User: How does a small protein hold on to a surface where greasy methionines and leucines lie among charged side chains? The target is an Hpt domain-containing protein from Massilia glaciei, and the binder is a 63-residue minibinder.

Target sequence: MVSLMSRGFSEPQENAMTPTDLPAACGDAPEGSPAAILDTEEGLDRVMGNRALYARMLRRFRAEYEGFSAALGVVLGAGETERAKRQAHTLKGAAGMIGACRVHQQAGALEDAIGGVAGAGLWQPELAKLDRELGLALRALDGALGDKSGPGAIG

Starting binder: MSRREYYARRLARYFRENFRDSERELERMVEYMRELADEEPDEEAVRFVREFYRLVLEELRRQ

Backbone model:
Amino acid sequence: MVSLMSRGFSEPQENAMTPTDLPAACGDAPEGSPAAILDTEEGLDRVMGNRALYARMLRRFRAEYEGFSAALGVVLGAGETERAKRQAHTLKGAAGMIGACRVHQQAGALEDAIGGVAGAGLWQPELAKLDRELGLALRALDGALGDKSGPGAIG
Amino acid sequence: MSRREYYARRLARYFRENFRDSERELERMVEYMRELADEEPDEEAVRFVREFYRLVLEELRRQ
């Protein structure tokens, strides 16, 4: 007899009320409010509460984006702006899907800076901000994966 | 609206607001999720990926 209880599977109820109080995905944060480093509720909602699938998304994100800011800096320093723009674009999408809202926003800002929309050639400060935010998100991601599930941490 | 419709609408909005070619980006995401589900095959996950993101696409096209 395995330890899994099929009746304990936490599929949410279908009769939920109209969720008028829930904001849209990343990018709808009020002005002046700090966006979440990692909004796991938002990320779980992308997979309708499937925790195993969400955990796999987080692990793949960690594997794919560790060291990404440094790698992107090399591409940008080589003048390969179209490739860098595509890479920033891809990170923006992946971050939004897992609920890494600040990375999502900063990757978008970097993508715009690479395109020269806001002041051509000023991508260096946006990349530095992205590196900081990505580091924060990867650390939060480790916490969300339960690598440190102390008795009092999850009530 | 149903809970599934609610989340599909939210996700469609995410793609619409954040990508110029939102349908192509959703297709990329579906490909990614399919690959993820296939790494450790789970009938529930495979069915979910096929069914839920089809609803997301329908919601995206509604706008």
């Amino acid at each position: 007899m395995v330890s899994l209880m099929s009746r304990g599977f936490s599929e949410p109820q279908e009769n939920a009320m109209t969720p008028t109080d829930l904001p849209a995905a990343c990018g709808d944060a009020p002005e002046g409010s700090p966006a979440a480093i990692l909004d796991t509720e938002e990320g779980l909602d992308r997979v309708m509460g499937n925790r195993a699938l969400y955990a796999r998304m987080l692990r793949r994100f960690r594997a794919e984006y560790e060291g990404f800011s440094a790698a992107l800096g090399v591409v940008l320093g080589a003048g390969e702006t179209e490739r860098a723009k595509r890479q920033a674009h891809t990170l923006k999408g992946a971050a939004g899907m897992i609920g890494a809202c600040r990375v999502h926003q900063q990757a978008g800002a970097l993508e715009d800076a690479i395109g020269g929309v806001a002041g051509a050639g000023l991508w260096q400060p946006e990349l530095a901000k992205l590196d900081r935010e990505l580091g924060l998100a990867l650390r939060a991601l480790d916490g969300a994966l339960g690598d440190k599930s102390g008795p009092g941490a999850i009530g | 609206m149903s809970r599934r419709e609610y989340y599909a609408r939210r996700l469609a909005r995410y793609f619409r607001e954040n990508f110029r070619d939102s349908e192509r980006e959703l297709e990329r995401m579906v490909e990614y999720m399919r690959e993820l589900a296939d790494e450790e095959p789970d009938e529930e996950a495979v069915r979910f990926v096929r069914e839920f993101y089809r609803l997301v696409l329908e919601e995206l096209r509604r706008q």

Expert: It has to cover the nonpolar patches while giving nearby charges a partner. Every structure and binding effect discussed here is computed, not measured.

In the starting model, binder helices 1 and 3 flank the target's Met48, and helix 2 covers its Leu53 and Met57. Binder Arg10 pairs with target Glu42 and Asp45, while binder Glu35 and Glu39 pair with target Arg60.

User: The first round is Y32A, in helix 2. What happens?

Expert: It is predicted to impair binding. Binder Tyr32 rests against target Arg60, which alanine hardly reaches. The binder shifts, losing contacts with target Leu53 and His104 and a hydrogen bond to Arg56. A long side chain here probably helps seat the helix.

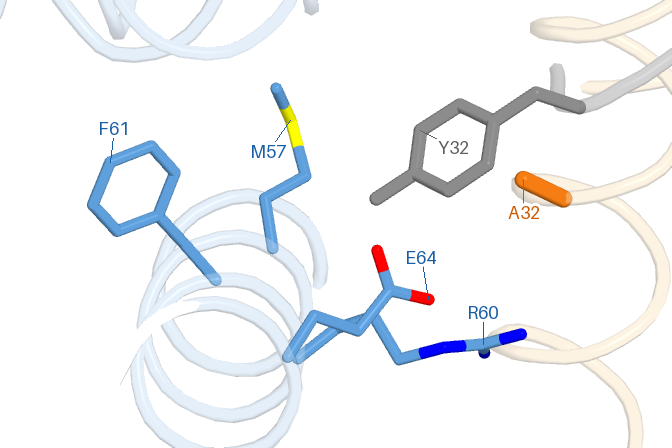
Y32A near target Met57, Arg60, Phe61 and Glu64, with the old side chain gray, the new one orange and target residues blue. These views use one predicted model apiece and draw its polar contacts as dashes; some don't hold up in repeat predictions, and the text doesn't count them.

User: What about M1E, at the binder's N-terminus?

Expert: Computed binding is about the same. Neither residue holds a steady contact with the target. The pose moves, giving up links to target His89 and Arg56 at no evident cost, and the starting design stays.

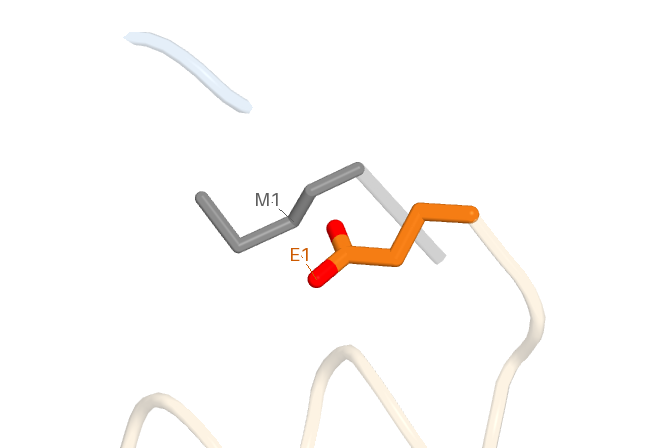
M1E, with no target residue close enough to draw.

User: And F19Y, in the loop after helix 1?

Expert: This comes out ahead in the prediction and becomes the best design so far. Binder Phe19 lies against target His89 and Gly93, whereas tyrosine only grazes Lys92, Gly93 and His104. The pose adjusts, bringing binder Arg3 onto target Met48. A hydroxyl may suit this polar edge, but the local contacts don't explain the gain.

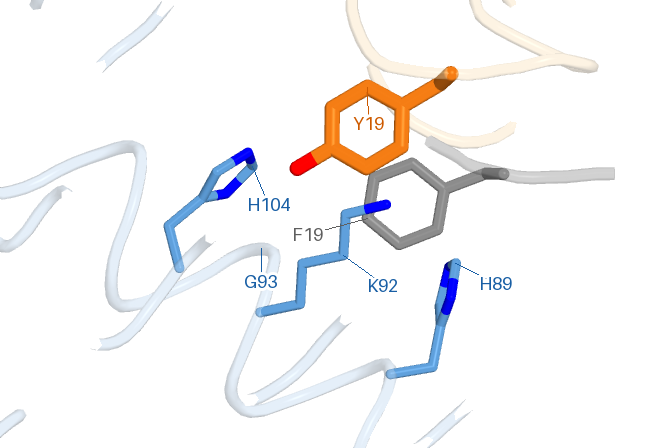
F19Y beside target His89, Lys92, Gly93 and His104.

User: With Tyr19 carried forward, what does R4E+Y7V do in helix 1?

Expert: The variant is expected to be a much weaker binder, and it has no reliable placement on the target. Binder Arg4 and Tyr7 both cover target Met48, and Tyr7 also meets Asp45. Valine offers less reach, and glutamate could bring negative charge near that aspartate. Either mutation might be responsible.

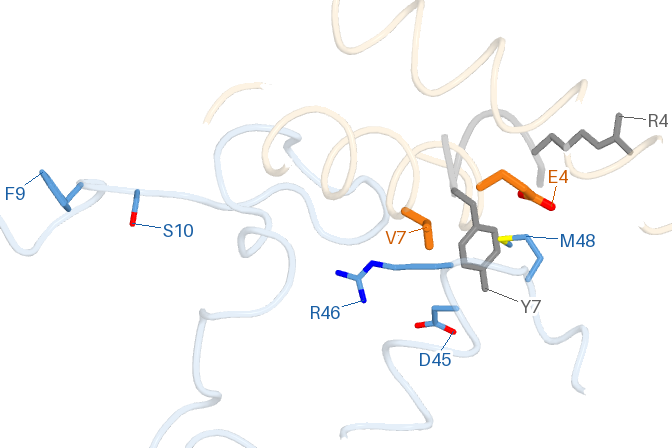
R4E+Y7V with target Phe9, Ser10, Asp45, Arg46 and Met48.

User: How does E35P+Y53Q fare?

Expert: Computed binding goes down sharply, and the binder's position becomes uncertain. Binder Glu35 forms a salt bridge with target Arg60, and binder Tyr53, in helix 3, hydrogen bonds to the backbone of target Arg46. Proline removes the charge and may distort helix 2, while glutamine may be too short to replace tyrosine. The two effects can't be separated.

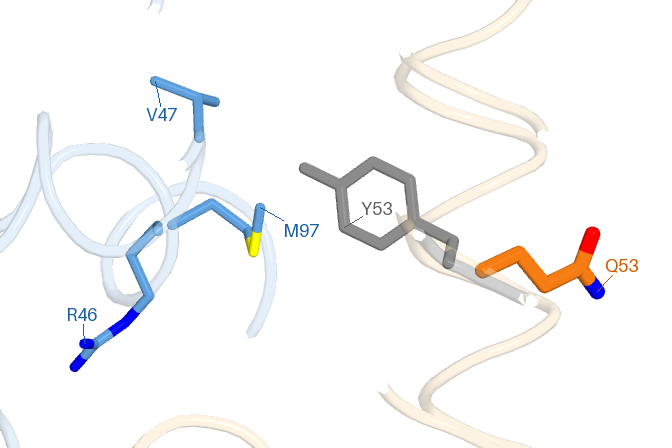
Y53Q near target Arg46, Val47 and Met97.

User: What about Y14F+L36I, in helices 1 and 2?

Expert: Predicted binding is essentially unchanged, so neither is kept. Binder Tyr14 touches target Arg46 and Gly96; phenylalanine keeps Gly96 and trades Arg46 for Ala25, Cys26 and His104. Binder Ile36 retains leucine's contacts with target Arg56, Met57 and Arg60 but loses Leu53. Binder Asn18 also gains a backbone hydrogen bond to target Lys92. The mutations could each be neutral, or could cancel.

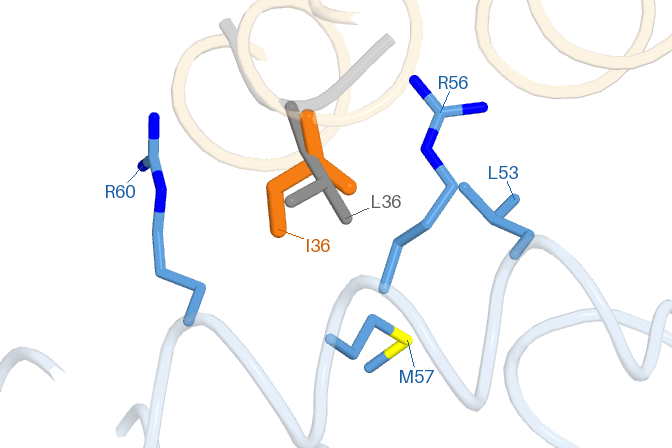
L36I among target Leu53, Arg56, Met57 and Arg60.

User: And S2T?

Expert: It comes out level in the prediction and is not kept. Neither serine nor threonine engages the target steadily from the binder's tip, so the extra methyl has little to act on.

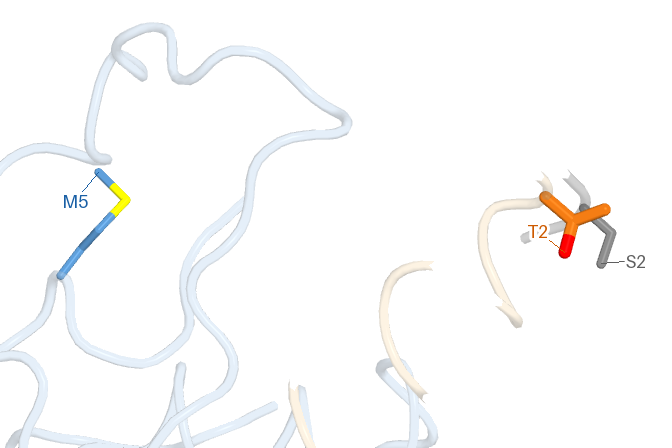
S2T with target Met5.

User: What does Y32R do?

Expert: It is predicted to impair binding severely, leaving no dependable pose. The binder's tyrosine leans on target Arg60, so arginine would set one positive charge beside another. Repulsion is a plausible cost in this design, though there is no trustworthy geometry to confirm it.

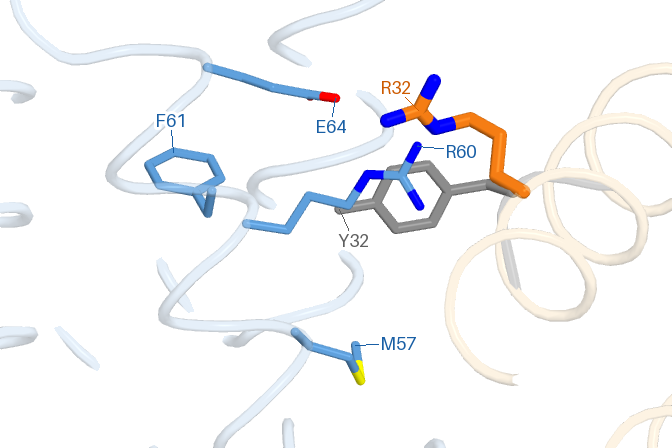
Y32R laid onto the earlier design's pose, with target Met57, Arg60, Phe61 and Glu64.

User: What about L36I without the mutation at position 14?

Expert: Computed binding goes up, and Ile36 joins Tyr19 in the best design so far. As before, isoleucine lets go of target Leu53 but keeps Arg56, Met57 and Arg60, including the backbone hydrogen bond to Arg56. Binder Met33 now reaches target Met97, so the different branching may let helix 2 settle more snugly. This also suggests that Y14F offset the benefit earlier.

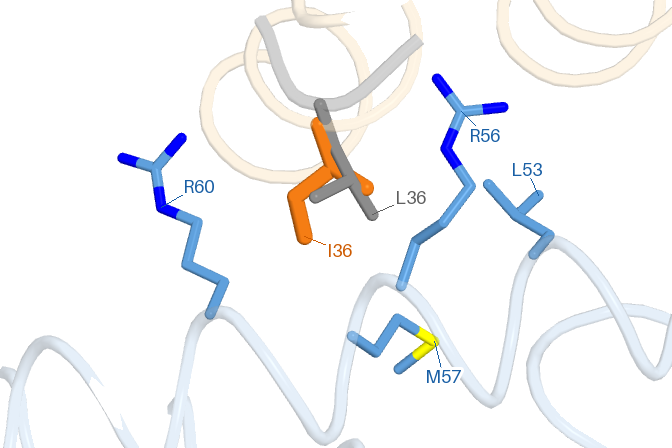
L36I with target Leu53, Arg56, Met57 and Arg60.

User: How does L11K+R13K fare in helix 1?

Expert: It falls far behind in the prediction. Binder Leu11 lies against target Arg46, whereas lysine forms a salt bridge with Asp45. Binder Arg13 brushes target Leu22 and Pro23, and its replacement has no steady partner. The binder shifts and gains hydrogen bonds to target Cys26, Asp28 and Glu42, but its Arg3 and Arg4 leave target Met48, and its Tyr7 leaves target Asp45. New polar bonds apparently don't repay the lost packing.

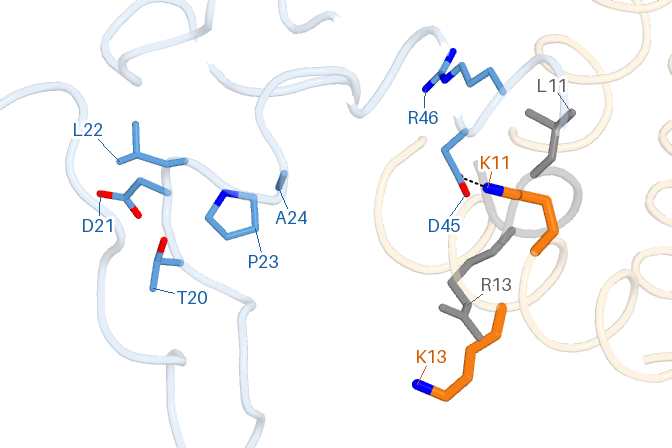
L11K+R13K near target Leu22, Pro23, Asp45 and Arg46.

User: And R13E+E25Q?

Expert: A much weaker binder is expected. Binder Glu25, in helix 2, hydrogen bonds to target His89, but glutamine ends up skimming Asp21 and Leu22 in a shifted pose. Binder Glu13 loses arginine's light touch on target Leu22 and Pro23, and helix 1 loses contact with target Gly96 and His104. The acid at binder position 25 may be an anchor, though the charge reversal at 13 could equally be the cause.

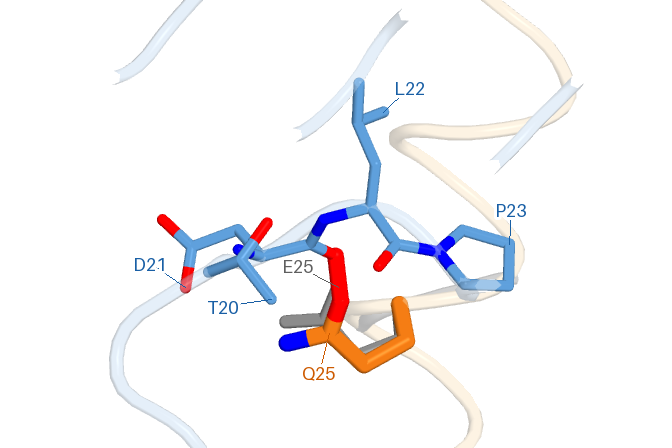
E25Q with the old binder laid onto the new pose, beside target Thr20, Asp21, Leu22 and Pro23.

User: What does Y19H do?

Expert: Computed binding drops steeply. In the best design so far, binder Tyr19 sits against target His89 and Lys92, while histidine only just reaches Gly93. As the pose moves, binder Tyr14 gains target Ala25, but binder Met29 and Met33 come off target Gly93 and Met97. Since phenylalanine also serves here, the larger, less polar six-membered ring seems to matter.

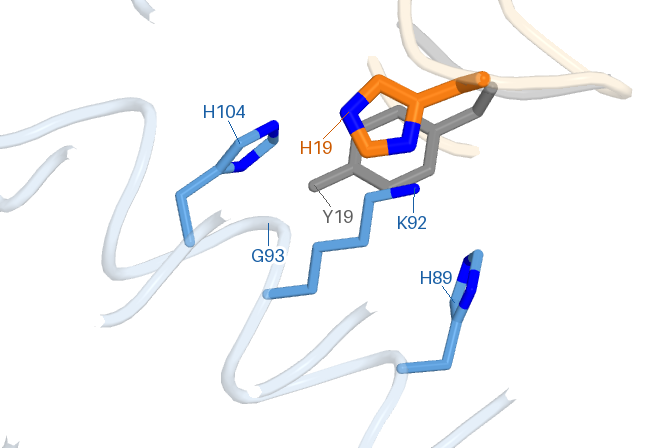
Y19H with target His89, Lys92, Gly93 and His104.

User: What happens to Y32R now that Ile36 is present?

Expert: This time predicted binding hardly changes, and the mutation is not kept. Binder Tyr32 contacts target Arg60 and Ala94. Arginine sits near the like charge of Arg60 but forms a salt bridge with target Glu64, which may balance the cost. Only L36I distinguishes this from the earlier attempt, so a neighbor one helical turn away seems to affect what fits.

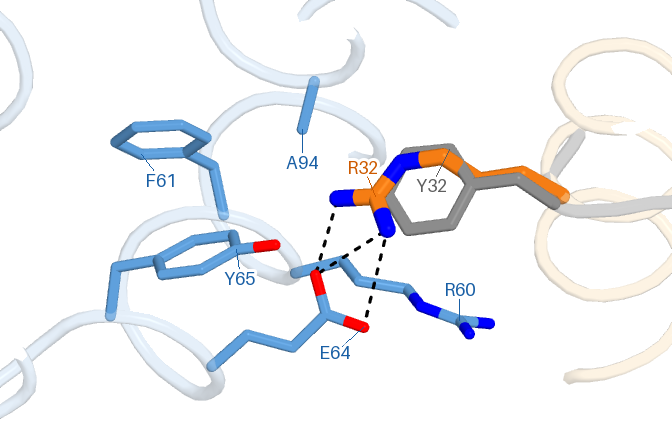
Y32R among target Arg60, Phe61, Glu64, Tyr65 and Ala94.

User: What about E17I, in helix 1?

Expert: The prediction is about even, so the glutamate stays. It has no steady target contact, while isoleucine meets target Ala24. That small nonpolar contact at the rim apparently adds little.

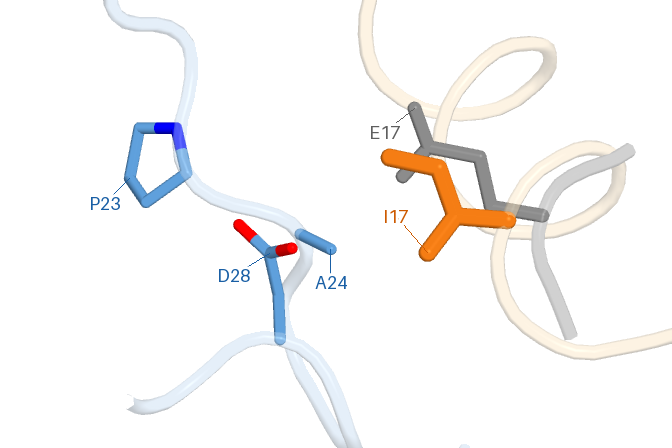
E17I near target Pro23, Ala24 and Asp28.

User: And A37P, in helix 2?

Expert: It is predicted to impair binding greatly, and no convincing complex emerges. The backbone of binder Ala37 hydrogen bonds to target Arg56. Proline lacks an amide hydrogen and crowds the preceding turn, so it probably deforms the stretch of helix that Arg56 holds.

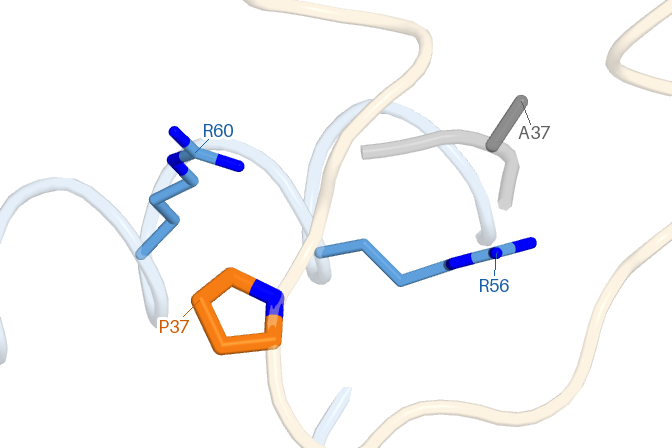
A37P laid onto the earlier design's pose, with target Arg56 and Arg60.

User: How does E25D+Y32R fare?

Expert: The pair is expected to give a stronger binder and becomes the best design so far. Binder Asp25 keeps glutamate's hydrogen bond and contact with target His89. Binder Arg32 gives up target Ala94, lies along Arg60 despite their like charges, and pairs with Glu64. Binder Tyr14 gains target Ala25, binder Tyr19 trades target His89 for Gly93, and binder Glu40 loses a backbone hydrogen bond to target Arg56.

Y32R alone was neutral on this background, so the shorter acid seems to tip the balance, perhaps by drawing helix 2 closer. E25D is untested without Arg32, however.

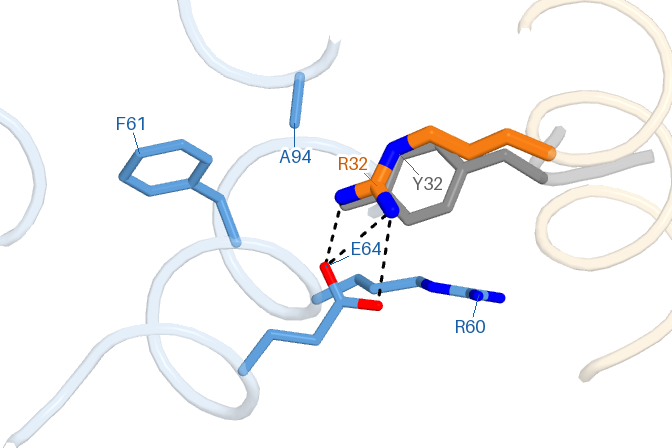
Y32R with target Arg60, Phe61, Glu64 and Ala94.

User: What does R10H+D25F do?

Expert: It comes out far behind in the prediction, without a credible binding position. Binder Arg10 touches target Pro23 and forms salt bridges with Glu42 and Asp45, which a shorter, mostly neutral histidine is unlikely to sustain. Phenylalanine cannot supply binder Asp25's hydrogen bond to target His89. Either loss could account for the result.

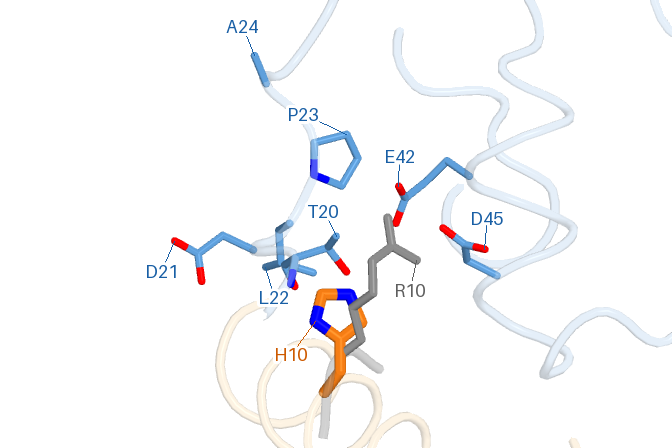
R10H near target Leu22, Pro23, Glu42 and Asp45.

User: Which design is best overall?

Expert: The one carrying F19Y+E25D+Y32R+L36I. It is predicted to bind far better than the start, with a confidently modelled interface.

Final binder: MSRREYYARRLARYFRENYRDSERDLERMVERMREIADEEPDEEAVRFVREFYRLVLEELRRQ

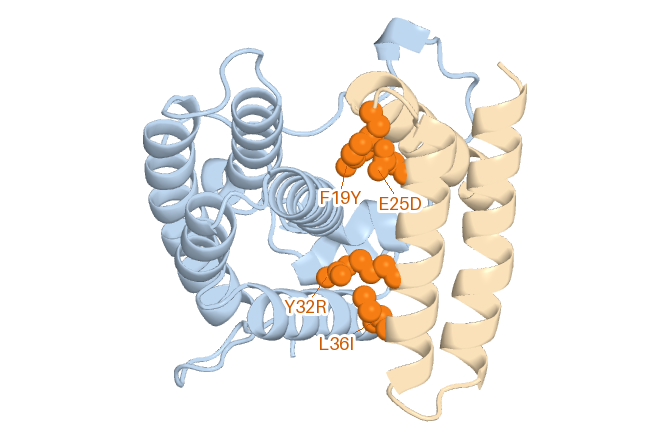
The whole final complex, with the target pale blue, the binder pale orange and side chains that differ from the start as orange spheres.

User: So what does this target want from a binder?

Expert: The predictions favor nonpolar cover bordered by matched charges. The binder's Tyr7, Phe48 and Phe52 surround target Met48, its Phe15 and Met29 meet target Met97, and its Met33 covers target Leu53 and Met57. Binder Arg10 faces the target's acidic Glu42 and Asp45, while binder Glu35, Glu39 and Asp42 answer target Arg60 and Arg56. These roles rest on modelled contacts or paired mutations.

Single mutations favor tyrosine at binder position 19, near target Lys92, and isoleucine at 36, against target Met57. An aspartate at 25 for target His89 is favored together with an arginine at 32 for target Glu64, in a design that has Ile36.

The predictions argue against alanine at binder position 32, histidine at 19 and proline in helix 2, and less directly against uncovering target Met48 or removing the binder's charges at 10 and 25. The mutations tried at binder positions 1, 2 and 17 make little computed difference.